# Side-chain replacements in a minibinder for a Parvibaculum host attachment protein

The binder covers a surface of the Parvibaculum host attachment protein formed by one face of a helix, a neighbouring strand and its flanking loops. It is an 87-residue minibinder that lays its first helix against the target helix and pairs its second strand with the target strand. All structures and effects described here come from computation, not experiment.

Target sequence, possibly a single domain: MKENGDEMAPKKIWILVANGHSGKTYESAKRNEGLREALPYELHMPNPPSGKKGNDDRPGRVHESADVSRHAMEPHSDPEKLAKESFARHVATLLGEEAQKGKFDELVVVASPEFLGDLRDELHGEIRKKIVGEVDKDLTHMKPKELRERVSAELDLLL

Starting binder: MSEEEIRELAEELRRILKKAFESRGEKVEVDVKIVELKNVSKEELNEMVKRAYKEYKPDVIYVVPDPEDDEVYLILLFKKEIGGESQ

Predicted structure:
Amino acid sequence: MKENGDEMAPKKIWILVANGHSGKTYESAKRNEGLREALPYELHMPNPPSGKKGNDDRPGRVHESADVSRHAMEPHSDPEKLAKESFARHVATLLGEEAQKGKFDELVVVASPEFLGDLRDELHGEIRKKIVGEVDKDLTHMKPKELRERVSAELDLLL
Amino acid sequence: MSEEEIRELAEELRRILKKAFESRGEKVEVDVKIVELKNVSKEELNEMVKRAYKEYKPDVIYVVPDPEDDEVYLILLFKKEIGGESQ
Repeated sequence: MKENGDEMAPKKIWILVANGHSGKTYESAKRNEGLREALPYELHMPNPPSGKKGNDDRPGRVHESADVSRHAMEPHSDPEKLAKESFARHVATLLGEEAQKGKFDELVVVASPEFLGDLRDELHGEIRKKIVGEVDKDLTHMKPKELRERVSAELDLLL
Repeated sequence: MSEEEIRELAEELRRILKKAFESRGEKVEVDVKIVELKNVSKEELNEMVKRAYKEYKPDVIYVVPDPEDDEVYLILLFKKEIGGESQ
């Protein structure tokens, strides 16, 4: 009957664990066997170094509030925010490619609160239909066994 | 993972990054650099990733461990605007 890699296997669930600087994917194909790595790599997008101010580097002049020049700046041009949005777009595109290849049936998204918002803005179409749960926590340092237990409990899913 | 498999992965990741930005109308080129790290502990890996970022300033680093022999490949991707927004 079933002619894919794992005959009679239950749905293949991928779990993305990310924050605005890193991401890793895990797979849960069969209950009680734990999580294994899904993609053979981690993604890293370290924060840009202190060059956040572009070219105009003014040493020792860090100021605040009362300065008139503050009203000339656009908050939307924040390099760190743009970088995190770009990272979310990259991650979402990557997951979309893997979903089209049939690598998973369902997706759980575990991400820091702000990055989860960025991911939701980028996850569209077919991949959005595969999302079965979201956890708005940064669990990127959690080991797979603990991760499985935490996510299963938070989402009431059998991982 | 063989060197050939790493190159194929890098090329696929290059295409994906390019696609992610071109879907928003940006014209970009993506360059790739592959760095092989040997006998690196997990603590050292974090430092090596930071060092690679500072030295090469990539837009994304993929960390690809080789489970068989404690080697790690870093795939560095560099996005460059072609058309520029200054038009």

The target helix presents Ser86, Phe87, Arg89, His90, Thr93, Leu94, Glu97, Glu98 and Lys101. The strand runs from Glu42 to His44, between Tyr41 and the loop carrying Met45 and Pro46. Every replacement is made in the binder, and each variant is compared with the working design, the best up to that point.

## Ile16Leu and Phe21Tyr

The model suggests that leucine in place of Ile16, with tyrosine in place of Phe21, leaves affinity far lower. Ile16 rests against target Thr93, Leu94 and Glu97, whereas leucine reaches only Glu97. Phe21 contacts target Ser86, but tyrosine only grazes Ser86 and Arg89. Looser packing between the helices is a plausible cause, and the starting design is retained.

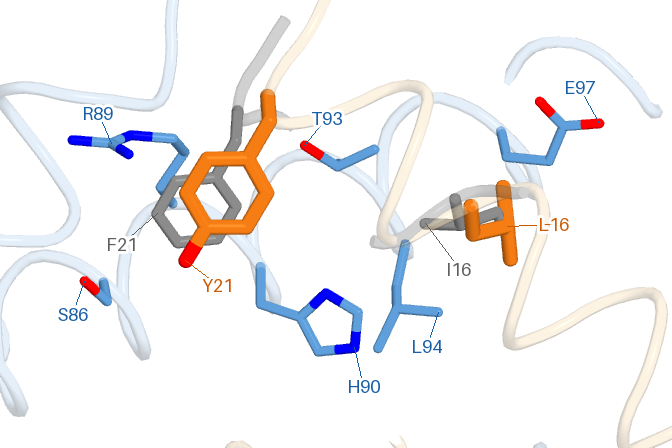
Leu16 and Tyr21 near target Ser86, Thr93, Leu94 and Glu97, with old side chains gray, new ones orange and target residues blue. Dashes in these pictures mark polar contacts in a single prediction; the description keeps to bonds found in a majority of the models.

## Leu13Tyr, Arg15Leu and Pro65Ala

Given tyrosine in place of Leu13, leucine in place of Arg15 and alanine in place of Pro65, the binder will likely bind much worse. No reliable complex emerges. Leucine cannot keep the salt bridge from Arg15 to target Glu97, and tyrosine may crowd target Tyr41, where Leu13 sits. Pro65 only brushes target Pro40. The variant is dropped.

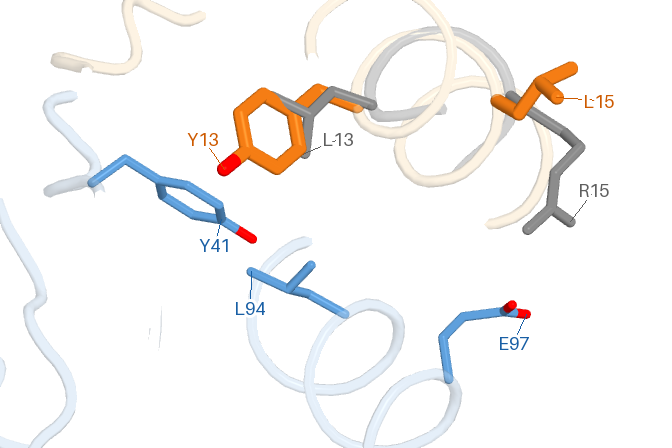
Tyr13 and Leu15, overlaid on the working design's pose, near target Tyr41 and Glu97.

## Arg24Leu and Asp59Ile

Computed binding with leucine in place of Arg24 and isoleucine in place of Asp59 is essentially unaltered. Leucine still lies against target Arg89 and removes a pairing of positive charges, but forfeits a salt bridge to target Glu122, so the effects may cancel. Position 59 skims target Met45 either way. Neither replacement is kept.

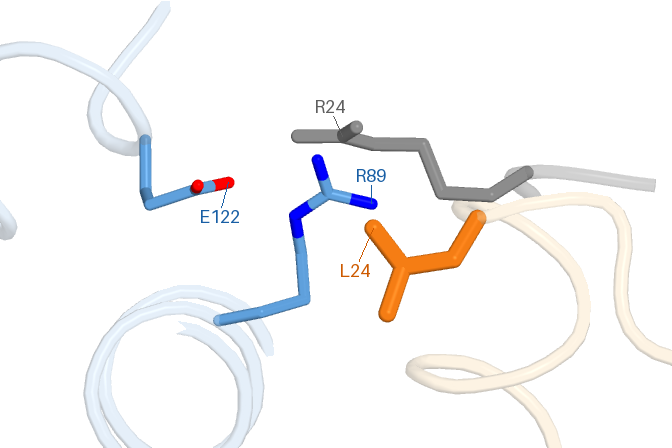
Leu24 with target Arg89 and Glu122.

## Tyr62Arg and Val63Ile

A binder with arginine in place of Tyr62 and isoleucine in place of Val63 is predicted to be far weaker than the working design. Its placement is uncertain. Tyr62 lies against target Tyr41 and Leu43 and hydrogen bonds to His90, while the Val63 backbone pairs with target Glu42. A charge in this largely nonpolar setting may disrupt the strand pairing. Both replacements are discarded.

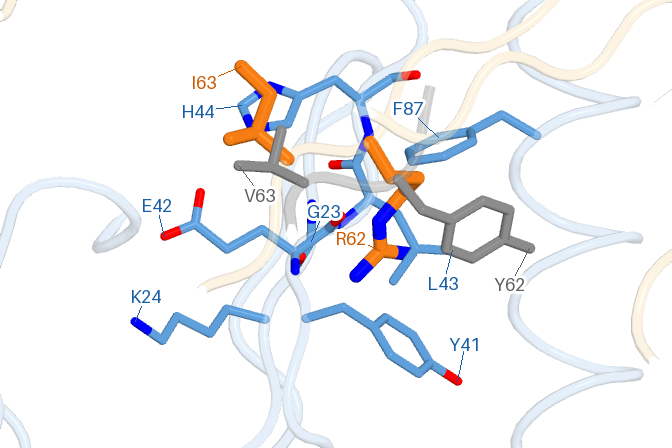
Arg62 and Ile63, overlaid on the working design's pose, near target Tyr41, Glu42, Leu43 and His44.

## Arg15Lys, Ala20Asn and Asp59Asn

Per the model, lysine in place of Arg15, with asparagine in place of both Ala20 and Asp59, probably lowers affinity sharply. No dependable pose results. Lysine preserves the charge facing target Glu97, and Asp59 is peripheral. Suspicion therefore falls on asparagine, which may not fit where Ala20 meets target Arg89 and Thr93. The working design stands.

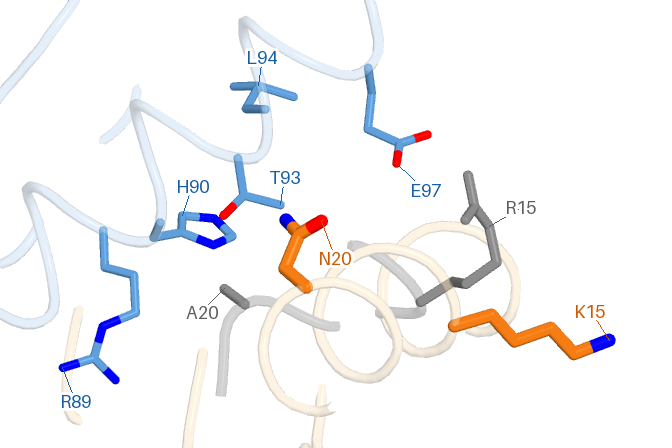
Asn20 and Lys15, overlaid on the working design's pose, near target Arg89, Thr93 and Glu97.

## Ala20Ser and Tyr53Met

Serine in place of Ala20, with methionine in place of Tyr53, appears to improve predicted binding. Serine stays against target Thr93 and hydrogen bonds to the His90 backbone, adding a polar contact with little bulk. Methionine keeps target Pro46 but gives up tyrosine's contacts from Asn47 to Pro49. Their separate contributions are unknown, and both enter the working design.

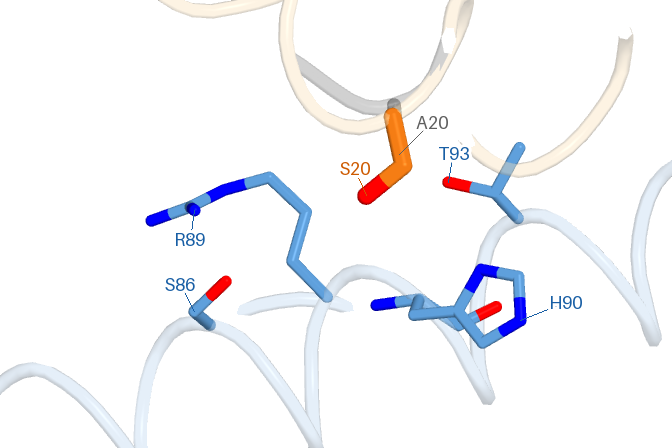
Ser20 with target Arg89, His90 and Thr93.

## Leu9Tyr, Glu12Lys and Ser20Phe

The model suggests that tyrosine in place of Leu9, lysine in place of Glu12 and phenylalanine in place of Ser20 leave affinity far lower. The binder finds no settled position. Phenylalanine probably overfills the space beside target His90 and Thr93, and lysine cannot preserve Glu12's salt bridge to target Lys101. Leu9 only grazes target Tyr41 beforehand. None is adopted.

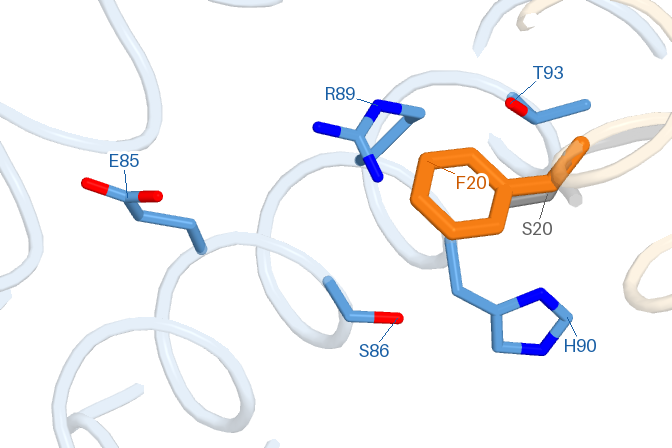
Phe20, overlaid on the working design's pose, near target Arg89, His90 and Thr93.

## Glu12Gly, Val60Glu and Ile61Val

With glycine in place of Glu12, glutamate in place of Val60 and valine in place of Ile61, the binder is expected to bind much worse. Glycine loses target Lys101 and may loosen the helix, whose Arg15 also releases target Glu97. Glutamate adds a hydrogen bond to target His90, but partly burying its charge may cost more. Val61 still pairs with target His44. The variant is set aside.

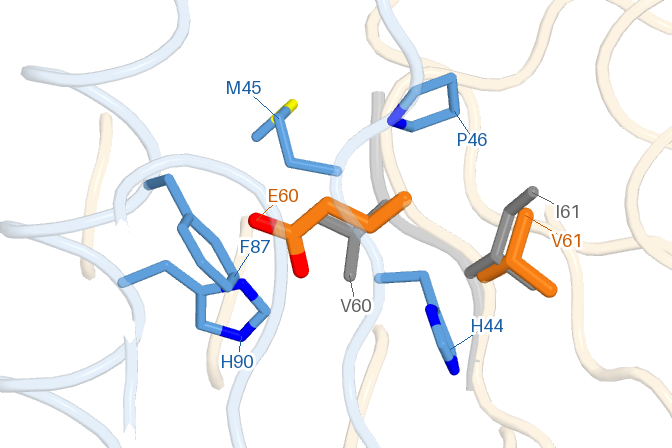
Glu60 and Val61 near target His44, Phe87 and His90.

## Val49Met and Val60Met

Computed binding is tighter with methionine in place of both Val49 and Val60. Val49 has no persistent target contact, whereas Met49 reaches His44. Val60 meets only target His90, while Met60 also touches His44, Met45 and Phe87. Long, flexible nonpolar chains seem to fill space that valine leaves open, although binder Val64 slips from target Tyr41. Both methionines are carried forward.

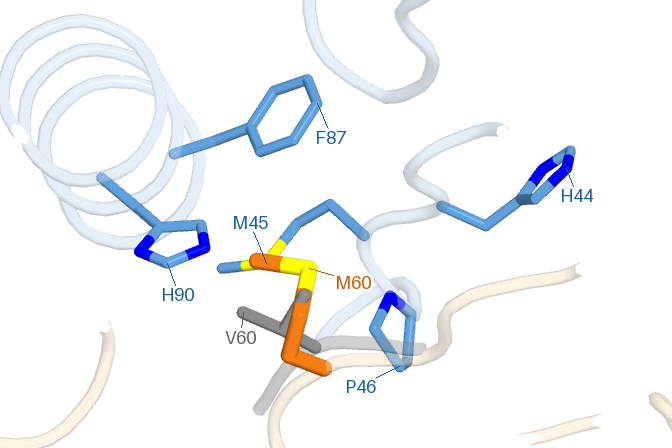
Met60 with target His44, Met45, Phe87 and His90.

## Arg24Ser and Val64Ile

A binder with serine in place of Arg24 and isoleucine in place of Val64 is predicted to be comparable to the working design. Serine withdraws from target Arg89, shedding both repulsion and packing. Isoleucine settles against target Tyr41, which valine only brushes. These changes bring no clear net benefit and are not kept.

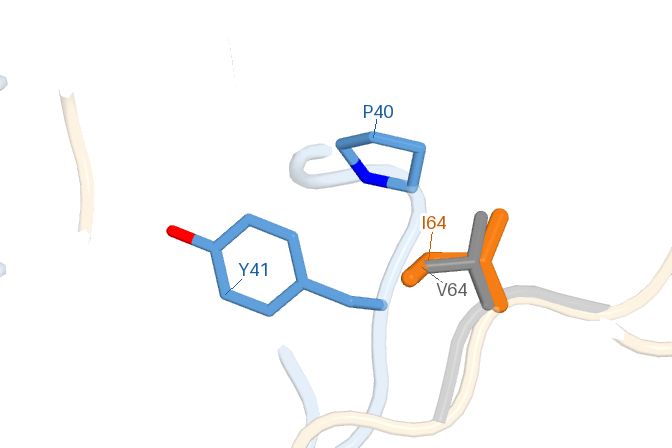
Ile64 with target Pro40 and Tyr41.

## Ser20Phe and Pro58Phe

Per the model, phenylalanine in place of both Ser20 and Pro58 probably reduces affinity greatly. No trustworthy complex forms. Pro58 normally rests on target Pro46, and Ser20 on target His90 and Thr93. This repeated loss with Phe20 suggests too little room between the helices, although that replacement is never tested alone. The working design is unchanged.

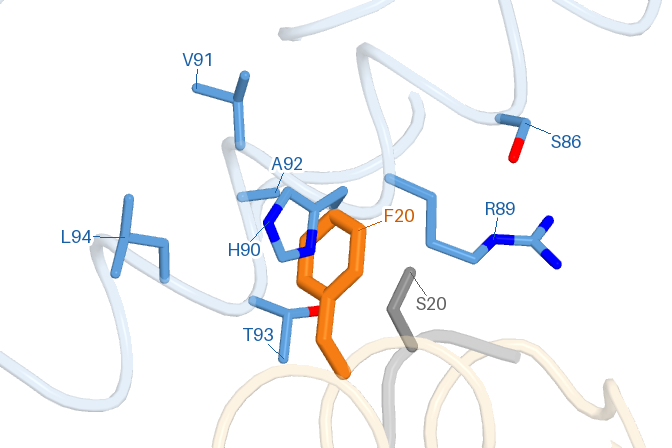
Phe20, overlaid on the working design's pose, near target Arg89, His90, Thr93 and Leu94.

## Arg24Ala, Glu26Ile and Lys42Glu

Alanine in place of Arg24, isoleucine in place of Glu26 and glutamate in place of binder Lys42 appear to improve modelled binding. Alanine touches target Arg89 without repelling it, and the new glutamate forms a salt bridge to target Lys143 where lysine had no contact. Position 26 stays off the target. Earlier variants lacking Arg24 showed no gain, so the bridge may matter more. All three are carried forward.

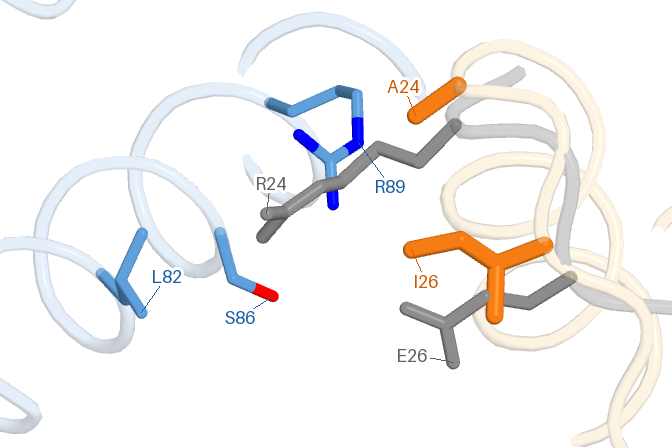
Ala24 and Ile26 near target Leu82, Ser86 and Arg89.

## Phe21Arg, Pro58Gln and Val63Asp

The model suggests that arginine in place of Phe21, glutamine in place of Pro58 and aspartate in place of Val63 leave affinity far lower. Aspartate keeps the backbone pairing and adds a hydrogen bond, but sets its charge beside target Glu42, a likely penalty. Arg21 gains a hydrogen bond to target Ser86, while binder Ser20 loses one to Arg89. Gln58 still meets target Pro46. The variant is dropped.

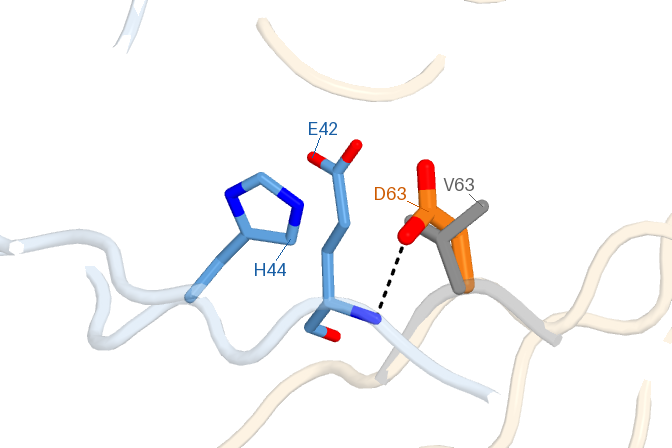
Asp63 with target Glu42 and His44.

## Tyr62Ala and Ile82Leu

Given alanine in place of Tyr62 and leucine in place of Ile82, the binder will likely bind no differently. Alanine gives up the ring's packing on target Tyr41 and Leu43 and its hydrogen bond to His90. Binder Ser20 gains hydrogen bonds to target Arg89 and His90, perhaps compensating, and position 82 remains off the interface. The ring thus seems dispensable here, but neither replacement is adopted.

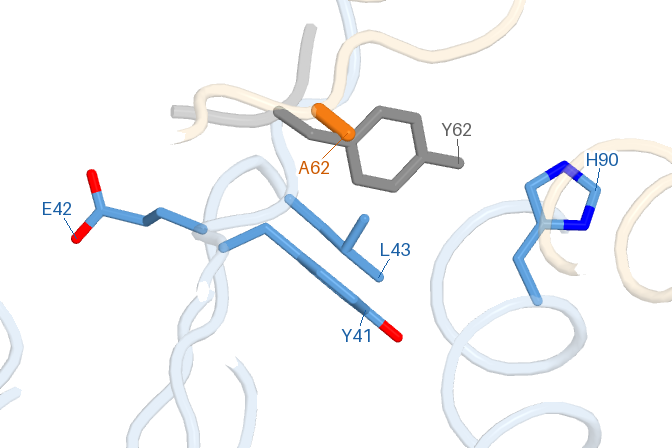
Ala62 with target Tyr41, Glu42, Leu43 and His90.

## Leu9Met and Ile61Pro

Computed binding is far weaker with methionine in place of Leu9 and proline in place of Ile61. Met9 adds target Pro40 to its Tyr41 contact, and proline retains a backbone bond to target His44 while touching more of that segment. However, binder Met60 loses target Leu43, His44 and Met45. Proline, rigid and lacking an amide hydrogen, may distort the strand. Both are discarded.

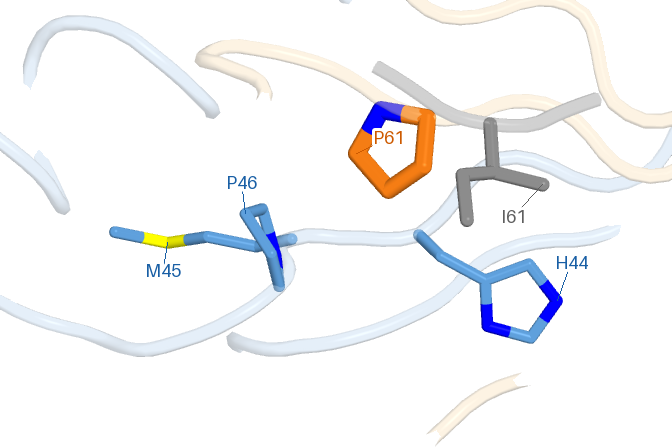
Pro61 with target His44, Met45 and Pro46.

## Glu12Lys and Leu17Glu

A binder with lysine in place of Glu12 and glutamate in place of Leu17 is predicted to be much weaker. Lysine exchanges partners, bridging to target Glu98 while facing the like charge of Lys101. Glutamate still touches target His90 but brings charge into a packed region, possibly the larger cost. Binder Met60 also loses target Leu43 and His44. The working design stands.

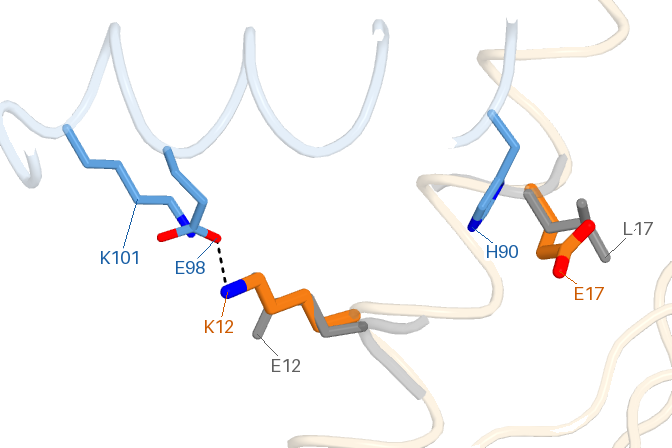
Lys12 and Glu17 with target His90, Glu98 and Lys101.

## Val32Ala and Met53Phe

Per the model, alanine in place of Val32, with phenylalanine in place of Met53, probably leaves affinity about the same. Phenylalanine extends the contact from target Pro46 to His44 and Met45, while position 32 stays away from the target. The contacts do not explain why broader packing brings no gain. Neither replacement is kept.

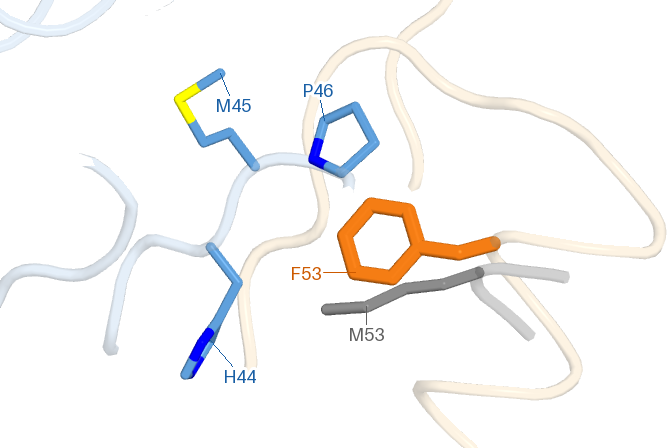
Phe53 with target His44, Met45 and Pro46.

## Met53Tyr, Met60Ala and Ile61Val

Tyrosine in place of Met53, alanine in place of Met60 and valine in place of Ile61 appear to impair predicted binding. Alanine only grazes target His44, vacating the space among Leu43, Met45, Phe87 and His90, which is the likeliest cause. Tyr53 keeps target Pro46, whereas Val61 loses it but stays paired with His44. The variant is not adopted.

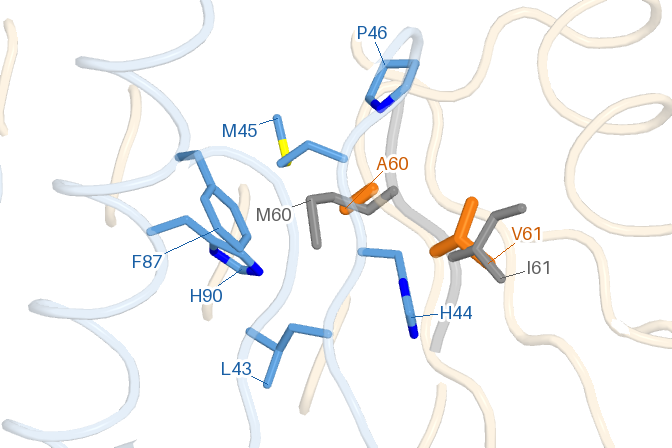
Ala60 and Val61 near target Leu43, His44, Met45, Pro46, Phe87 and His90.

## The resulting design

The best design overall carries Ser20, Ala24, Ile26, Glu42, Met49, Met53 and Met60. It is predicted to bind far better than the starting design, with a confidently modelled interface.

Final binder: MSEEEIRELAEELRRILKKSFESAGIKVEVDVKIVELKNVSEEELNEMMKRAMKEYKPDMIYVVPDPEDDEVYLILLFKKEIGGESQ

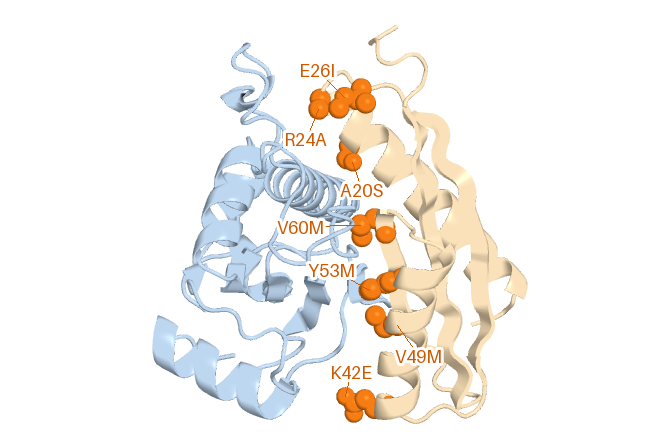
The final complex, with the target pale blue, the binder pale orange and side chains that differ from the start as orange spheres.

## What the predictions favor

Because replacements come in groups, these preferences are inferences. Along the target strand, the predictions favor backbone pairing from binder positions 61 and 63 to target His44 and Glu42. Position 60 suits a long nonpolar chain such as methionine, reaching target Phe87 and His90. Methionines at 49 and 53 cover target His44 and Pro46, while position 62 tolerates tyrosine or alanine.

Against the target helix, they favor binder Ile16 on Thr93 and Leu94, Leu17 on His90, and a small residue at 20, with serine in the best design. Binder Leu9 and Leu13 supply nonpolar contact with target Tyr41. Complementary charges line the edges: binder Arg15 and Lys19 meet target Glu97, binder Glu12 meets Lys101, and binder Glu42 meets Lys143. Position 24 accepts various uncharged residues.

The predictions disfavor bulk at binder position 20, proline at 61, loss of Glu12, and charge at 17, 60, 62 or 63, even where that charge brings a new hydrogen bond.